The starting design is a nanobody for which the model finds no confident way of sitting on its target, a DUF6504 domain-containing protein from a Bacillota bacterium. All structures and outcomes here are computed predictions, untested by experiment. Residues are numbered sequentially along each chain, without an antibody numbering scheme.

The target: MKLLEQKVQVVACFDGANVRPLEFSWRGRRWPVQKVVRTWQQFALLEEQVQVFLVETGSRLAQLSYFPQSGWWQLDKM

The starting nanobody: QVQLVESGGGLVQAGGSLRLSCAASGSGYRILSIGWYRQAPGKQRELVAVISILGSTKYADSVEGRSTISSDNAKNTVYLQLSSLKPEDTAVYYCNANAARRRYDDEEYHYWGQGTQVTVSS

Structure prediction before any mutation:
Amino acid sequence: MKLLEQKVQVVACFDGANVRPLEFSWRGRRWPVQKVVRTWQQFALLEEQVQVFLVETGSRLAQLSYFPQSGWWQLDKM
Amino acid sequence: QVQLVESGGGLVQAGGSLRLSCAASGSGYRILSIGWYRQAPGKQRELVAVISILGSTKYADSVEGRSTISSDNAKNTVYLQLSSLKPEDTAVYYCNANAARRRYDDEEYHYWGQGTQVTVSS
Repeated sequence: MKLLEQKVQVVACFDGANVRPLEFSWRGRRWPVQKVVRTWQQFALLEEQVQVFLVETGSRLAQLSYFPQSGWWQLDKM
Repeated sequence: QVQLVESGGGLVQAGGSLRLSCAASGSGYRILSIGWYRQAPGKQRELVAVISILGSTKYADSVEGRSTISSDNAKNTVYLQLSSLKPEDTAVYYCNANAARRRYDDEEYHYWGQGTQVTVSS
């Protein structure tokens, strides 16, 4: 996977403390999340914890991070 | 408003090591990267090392192999370990944050610390 670290728009489901990405927009395309392969938490600067998702989209893998204090999503690598 | 406080500078003999610390504070900001810069007398400020929000790093050629940038994100602190120091490394070292605030405002903001002096004697 190539390192990108780009802010992206994500359609996500929020159920209380749980968040699940459904689709992200990148390079003028919409990329459906077909499967969450792995998810974990880690700290980022000035955030308590970041929720990270390794997902399948088409025939590719992508890593997405959700930053709960800022409400932002990042495409970390693809 | 991101505040940055550098520490760990001082006088060291050539061949020695120092660890510089940059403590970040503030609320409502996302830090995109923290970088260390240095400025020697009569020279332009130059990049030393940068670490991104999730830990990827880049180094200036002049310090690659002799420096390590790292973060303790739980403590909101970024470290620059300098080793095999040379008199040419003598400079004021500055911490810089590249930050963004909220979805509506996508602009990047730069915040600087006041600097910490590193002096390497022969």

What does D106E do in the binder's CDR3? It scores level with the start, which remains the best design so far. The side chain grows by one carbon and keeps its charge, and Glu106 makes no lasting contact with the target.

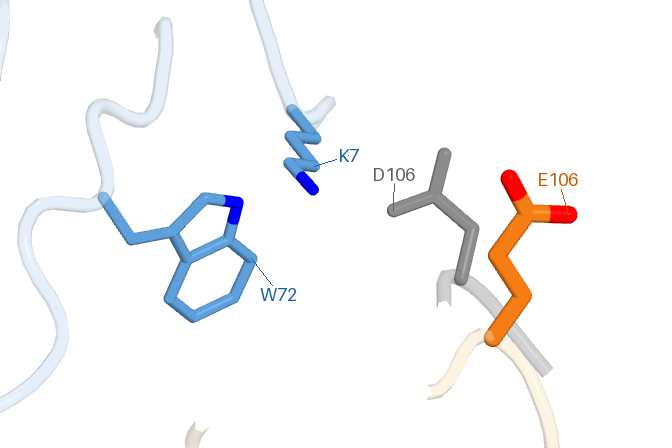
D106E near target Lys7 and Trp72, with the old side chain in gray, the new one in orange and target residues in blue. Throughout, dashed lines are the polar contacts of just the one model drawn; a bond that most other predictions lack is treated as absent in the text.

How do Y29I in CDR1 and R103V in CDR3 fare together? They too tie with the start. An aromatic ring and a positive charge give way to branched hydrophobic groups, but the nanobody still has no reliable placement, so there are no contacts to compare.

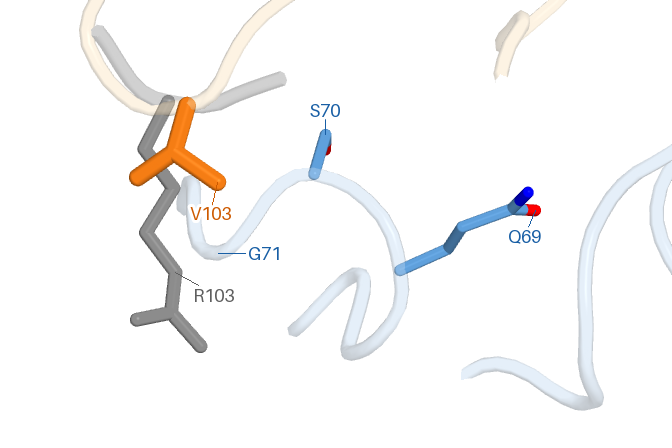
R103V near target Gln69, Ser70 and Gly71, with the old binder laid onto the new pose.

What about S52R and S56Y in CDR2? The pair scores above the start and becomes the best design so far. The nanobody now settles into a pose, with Arg52 forming a salt bridge to target Glu5 and Tyr56 resting against target Leu3. A charge pair beside a hydrophobic contact is a plausible anchor, though this step cannot divide the credit between the mutations.

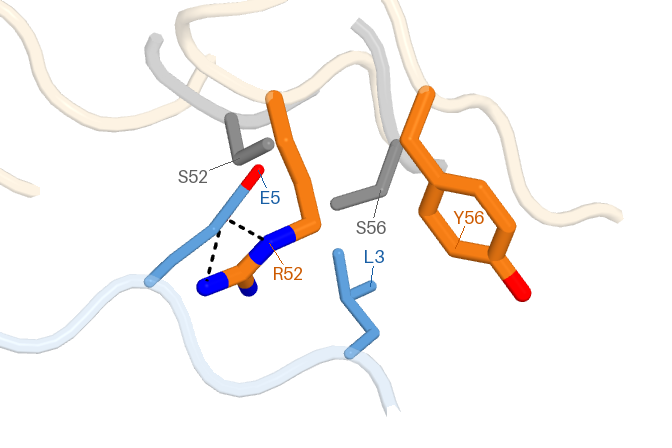
S52R and S56Y with target Leu3 and Glu5.

What happens with I53L and Y56G? The result scores about the same as the best design so far, and neither is kept. Like Ile53, Leu53 makes a backbone-to-backbone hydrogen bond with target Leu45 and lies against target Phe67, and it also reaches target Ala44 and Trp72. Gly56 gives up the Leu3 contact, while binder Arg30 gains a salt bridge with target Glu47. Either gains offset the loss, or the tyrosine contributes little.

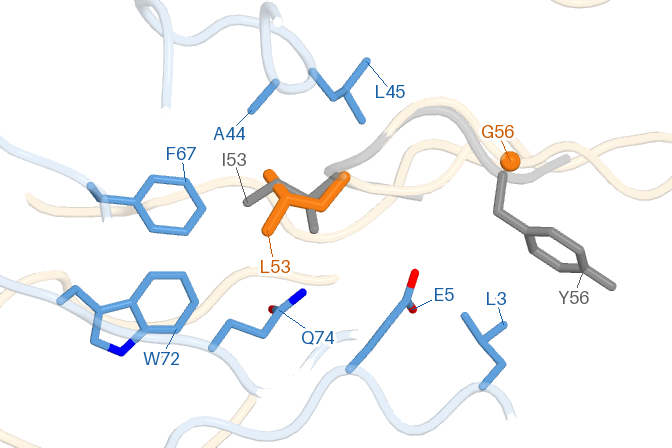
I53L and Y56G with target Leu3, Glu5, Ala44, Leu45, Phe67 and Trp72.

How does L54I fare in CDR2? It scores below the best design so far and is dropped. Leu54 lies against target Asp76 and has a backbone hydrogen bond to target Gln42, whereas Ile54 only grazes these and their neighbors. Isoleucine branches closer to the backbone, which may spoil the fit in this setting. Binder Arg30 again pairs with target Glu47, without making up the difference.

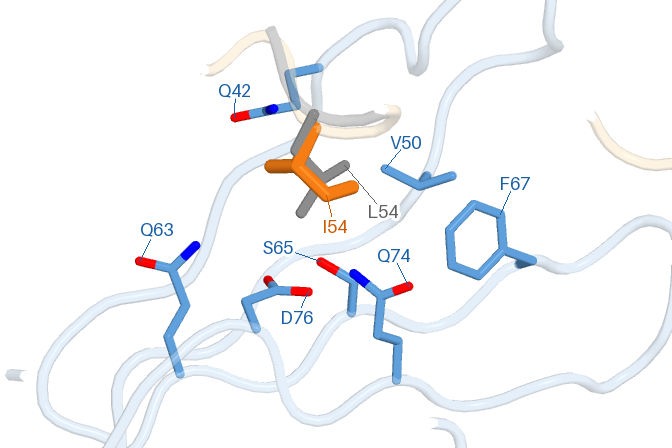
L54I with target Gln42, Gln63, Ser65, Phe67, Gln74 and Asp76.

What does R30L do in CDR1? It scores above the best design so far and is carried forward. Arg30 was leaning on two aromatic target residues, Phe67 and Trp72. Leu30 keeps both contacts and adds one with target Glu47, while binder Tyr56 now also touches target Glu5. Leucine probably suits the spot because it covers the rings without bringing a charge that needs water or a partner.

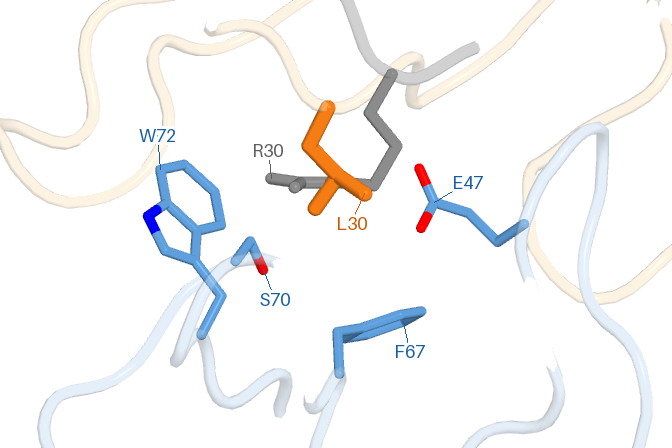
R30L with target Glu47, Phe67, Ser70 and Trp72.

And L54I with Leu30 in place? It scores below the best design so far, so Leu54 stays. Both side chains meet target Asp76, but binder Tyr56 loses its contact with target Glu5. A small shift of CDR2 may be the cost.

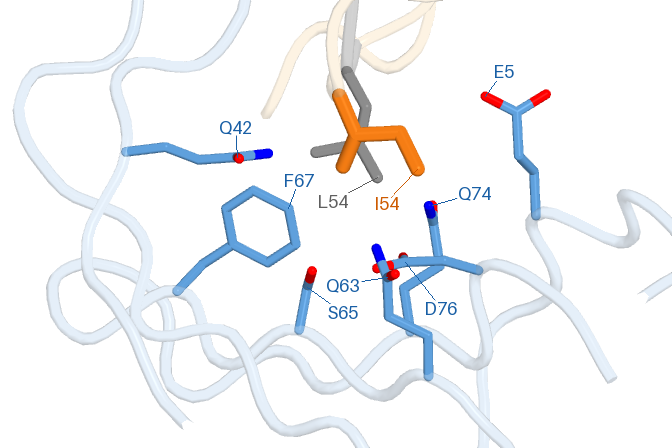
L54I with target Glu5, Gln42, Phe67 and Asp76.

What comes of R103G in CDR3? The design scores about level and is not adopted. Arg103 only brushes the target loop at Gln69 and Ser70, while Gly103 makes a main-chain hydrogen bond with the backbone of Ser70. Binder Leu54 also reaches target Phe67, and binder Asp106 forms a salt bridge with target Lys7. The arginine seems dispensable, and the added contacts bring no clear gain.

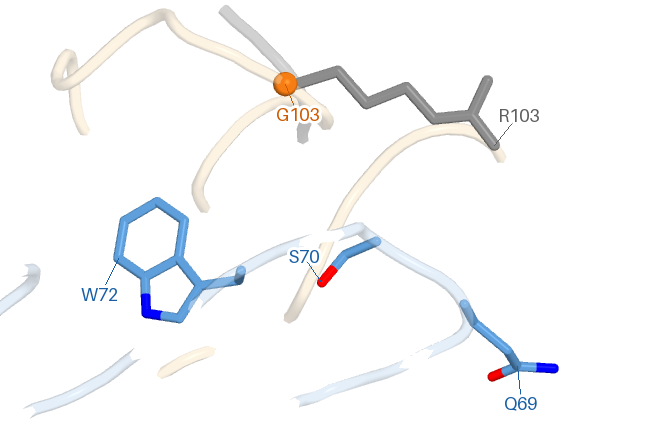
R103G with target Gln69, Ser70 and Trp72.

How about Y104G, one position along? It ties with the best design so far, which stands. Tyr104 has no persistent target contact, and Gly104 just skims target Lys7. Binder Leu30 loses touch with target Phe67, at no evident cost.

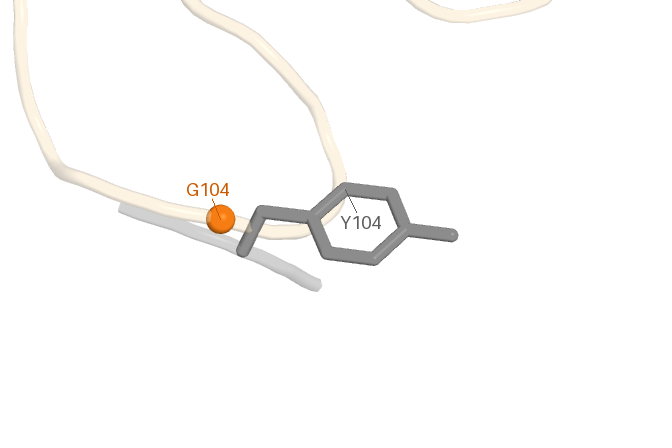
Y104G, with no target residue close enough to be drawn.

What follows from I53G and R102T together? They score far below the best design so far and are discarded. The model can no longer place the nanobody with confidence. Ile53 supplied the backbone bond to target Leu45 and the contact with Phe67, while Arg102 paired with target Glu47 and lay against Ser70. Glycine removes a hydrophobic side chain and loosens the backbone, and threonine removes a charge, so either could be responsible.

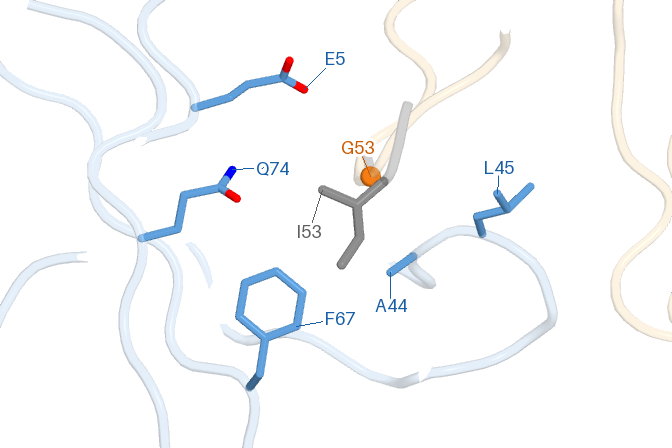
I53G with target Glu5, Ala44, Leu45, Phe67 and Gln74.

What does E107D do in CDR3? It scores much the same and is not kept. Neither acid holds a contact with the target. Nearby, binder Asp106 trades packing against target Lys7 for a salt bridge with it, and binder Arg102 loses its salt bridge with target Glu47. These shifts may simply cancel.

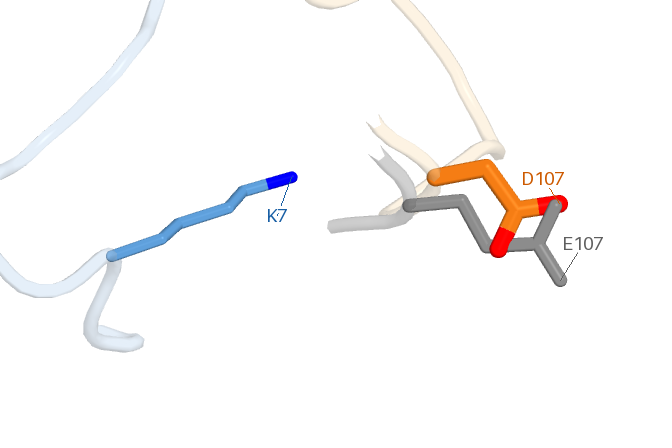
E107D with target Lys7.

How do I53M and L54V fare as a pair? They score far below the best design so far, and both are rejected. The pose becomes uncertain, leaving no dependable counterpart to the contacts of Ile53 with target Leu45 and Phe67, or of Leu54 with target Asp76. Methionine is longer and more flexible, and valine is shorter. Being hydrophobic is apparently not enough for this part of CDR2, although the two effects cannot be separated.

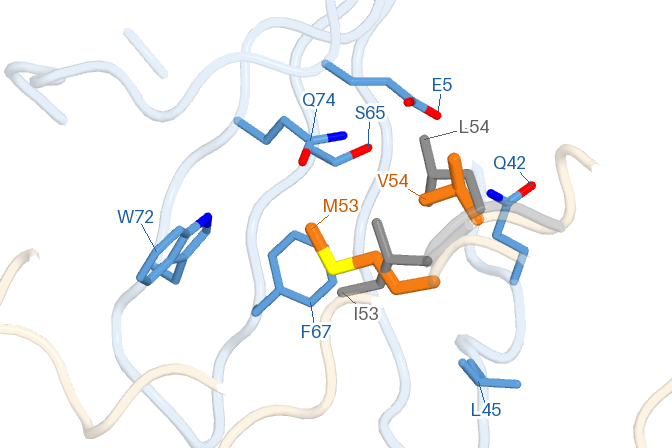
I53M and L54V with target Glu5, Gln42, Leu45, Phe67 and Trp72.

What about R102I alone? It scores on a par with the best design so far, and Arg102 stays. Ile102 keeps the contact with target Ser70 but cannot form the salt bridge with target Glu47. That bridge therefore looks optional, which casts suspicion on I53G in the earlier pair, though threonine need not behave like isoleucine.

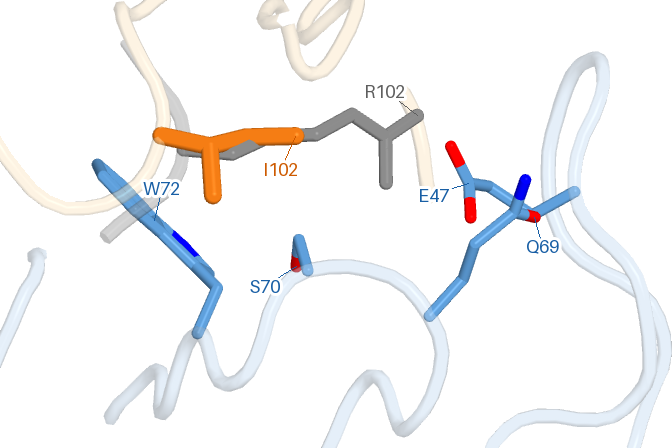
R102I with target Glu47, Gln69, Ser70 and Trp72.

What happens when L54I and Y104G are combined? Together they score above the best design so far, and both are carried forward. Ile54 lies against target Phe67, where Leu54 lay against Asp76, and position 104 has no steady contact before or after. In CDR1, Leu30 exchanges target Glu47 for Glu48 and Ser70, and Ile31 meets target Leu46. Binder Ile34 leaves target Leu45, and binder Asn73 loses a hydrogen bond to the backbone of target Glu47.

On this same background, L54I alone lost ground and Y104G alone made no difference, so the gain belongs to the combination. Perhaps a more flexible CDR3 lets the nanobody settle in a way that suits isoleucine, but the contacts do not establish this.

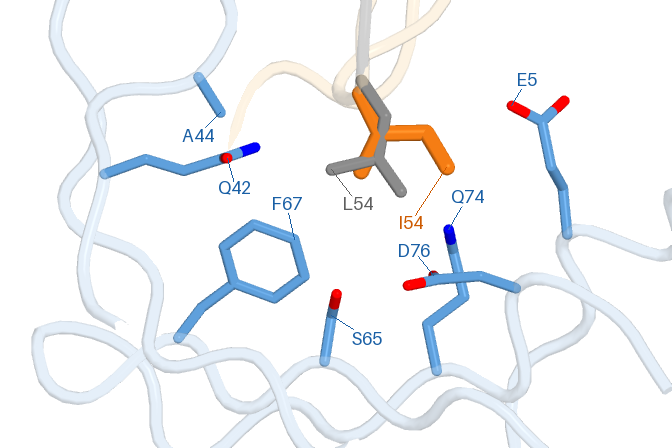
L54I with target Glu5, Gln42, Ala44, Phe67 and Asp76.

How do I51Q in CDR2 and E108D in CDR3 turn out? The design scores far below the best design so far and is set aside. No trustworthy pose remains. Ile51 was nestled against target Leu45, whereas Glu108 only grazed target Trp72. Putting a polar amide into a hydrophobic contact is the likelier cause, though neither mutation is tested alone.

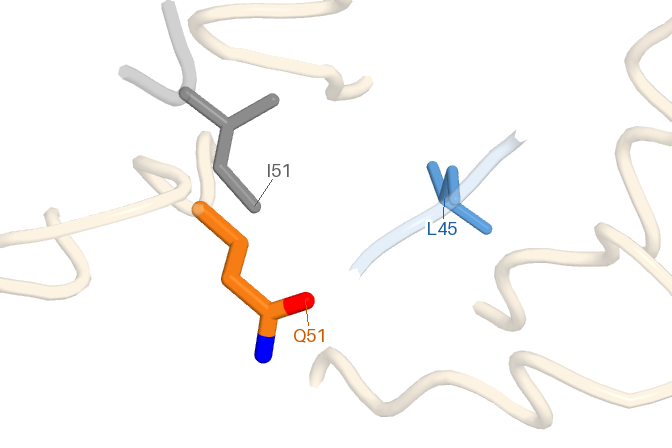
I51Q with target Leu45.

What does Y56S, a return to the starting residue, do? It scores above the best design so far and is kept. Tyr56 lay across target Leu3 and Glu5, while Ser56 makes a hydrogen bond to Glu5. Binder Glu108 also comes to rest against target Trp72. A short hydroxyl group seems to serve this spot better than a bulky ring, and Arg52 now looks like the more important half of the earlier S52R and S56Y pair.

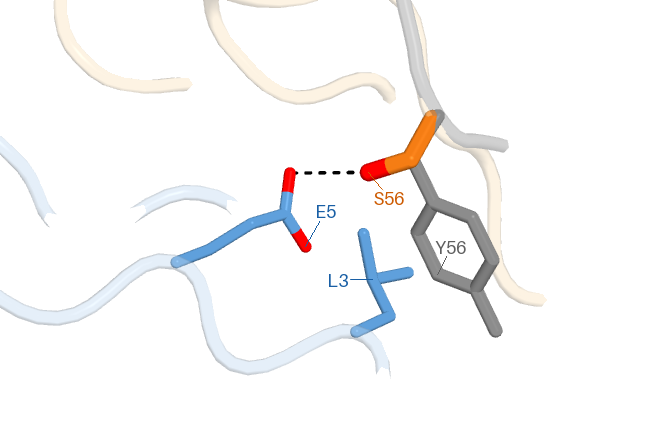
Y56S with target Leu3 and Glu5.

How does D106E fare in this setting? It scores level with the best design so far, so Asp106 remains. Both acids lie against target Lys7, form a salt bridge with it and make a hydrogen bond to target Gln9. The site appears to accept a carboxylate at either length.

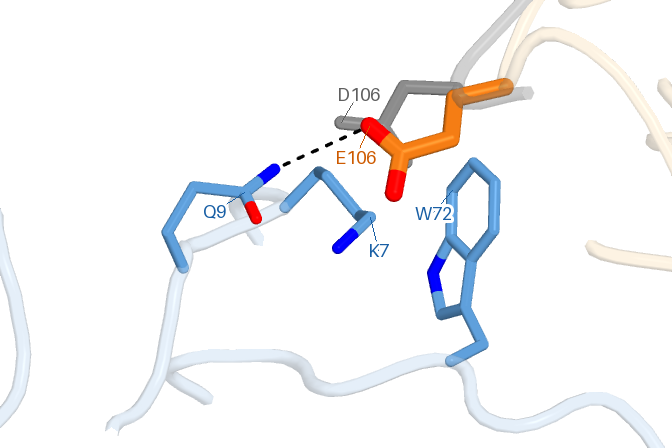
D106E with target Lys7, Gln9 and Trp72.

And what does S56E do? It scores below the best design so far and is dropped. Glu56 touches target Leu3 and Glu5, but the serine's hydrogen bond is gone. It also places a negative charge beside that of Glu5, which probably adds repulsion.

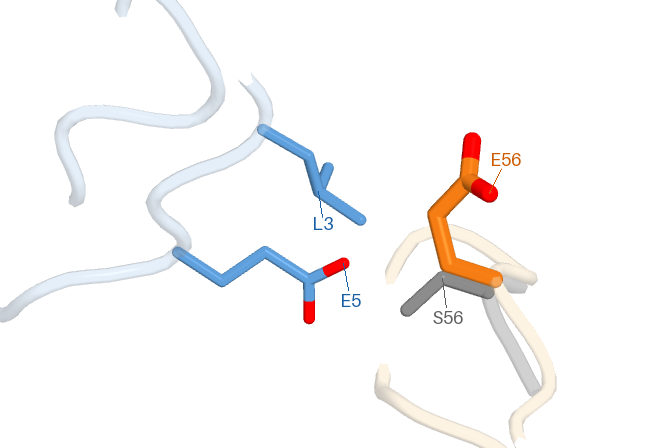
S56E with target Leu3 and Glu5.

The best design overall is the one reached with Y56S. It scores far above the start, has a confidently predicted interface, and differs from the start by R30L, S52R, L54I and Y104G.

Its sequence: QVQLVESGGGLVQAGGSLRLSCAASGSGYLILSIGWYRQAPGKQRELVAVIRIIGSTKYADSVEGRSTISSDNAKNTVYLQLSSLKPEDTAVYYCNANAARRRGDDEEYHYWGQGTQVTVSS

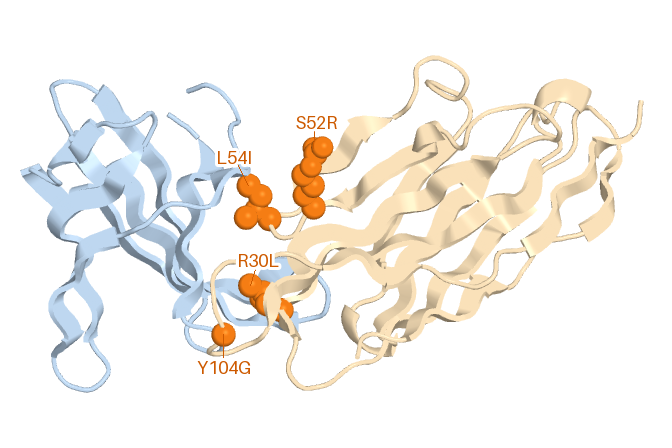
The whole final complex, with the target in pale blue, the binder in pale orange and the side chains that differ from the start as orange spheres.

The predictions favor a binder that covers the target's hydrophobic strand residues with aliphatic side chains. Binder Leu30 lies on target Phe67 and Trp72, with Leu32, Ala100 and Glu108 also against Trp72. Binder Ile31 meets target Leu46, and Ile51 meets Leu45. Position 53 takes isoleucine, or apparently leucine, touching target Phe67 while its backbone bonds to Leu45. Framework Asn73 adds hydrogen bonds to the backbone of target Ala44 and Leu46. Binder Ile54, which ends up against target Glu5 and Asp76, is favored only alongside Gly104.

Around this core, the predictions favor complementary polar groups: arginine at binder position 52 and serine at 56 for target Glu5, and either acid at 106 for target Lys7 and Gln9. Binder Arg102 finishes paired with target Glu48, though its charge was replaceable when tested. The things to avoid are an acid or a bulky ring at binder position 56, and arginine at 30. Glutamine at 51, glycine or methionine at 53, and valine at 54 also call for caution, since each was part of a pair that lost the predicted pose.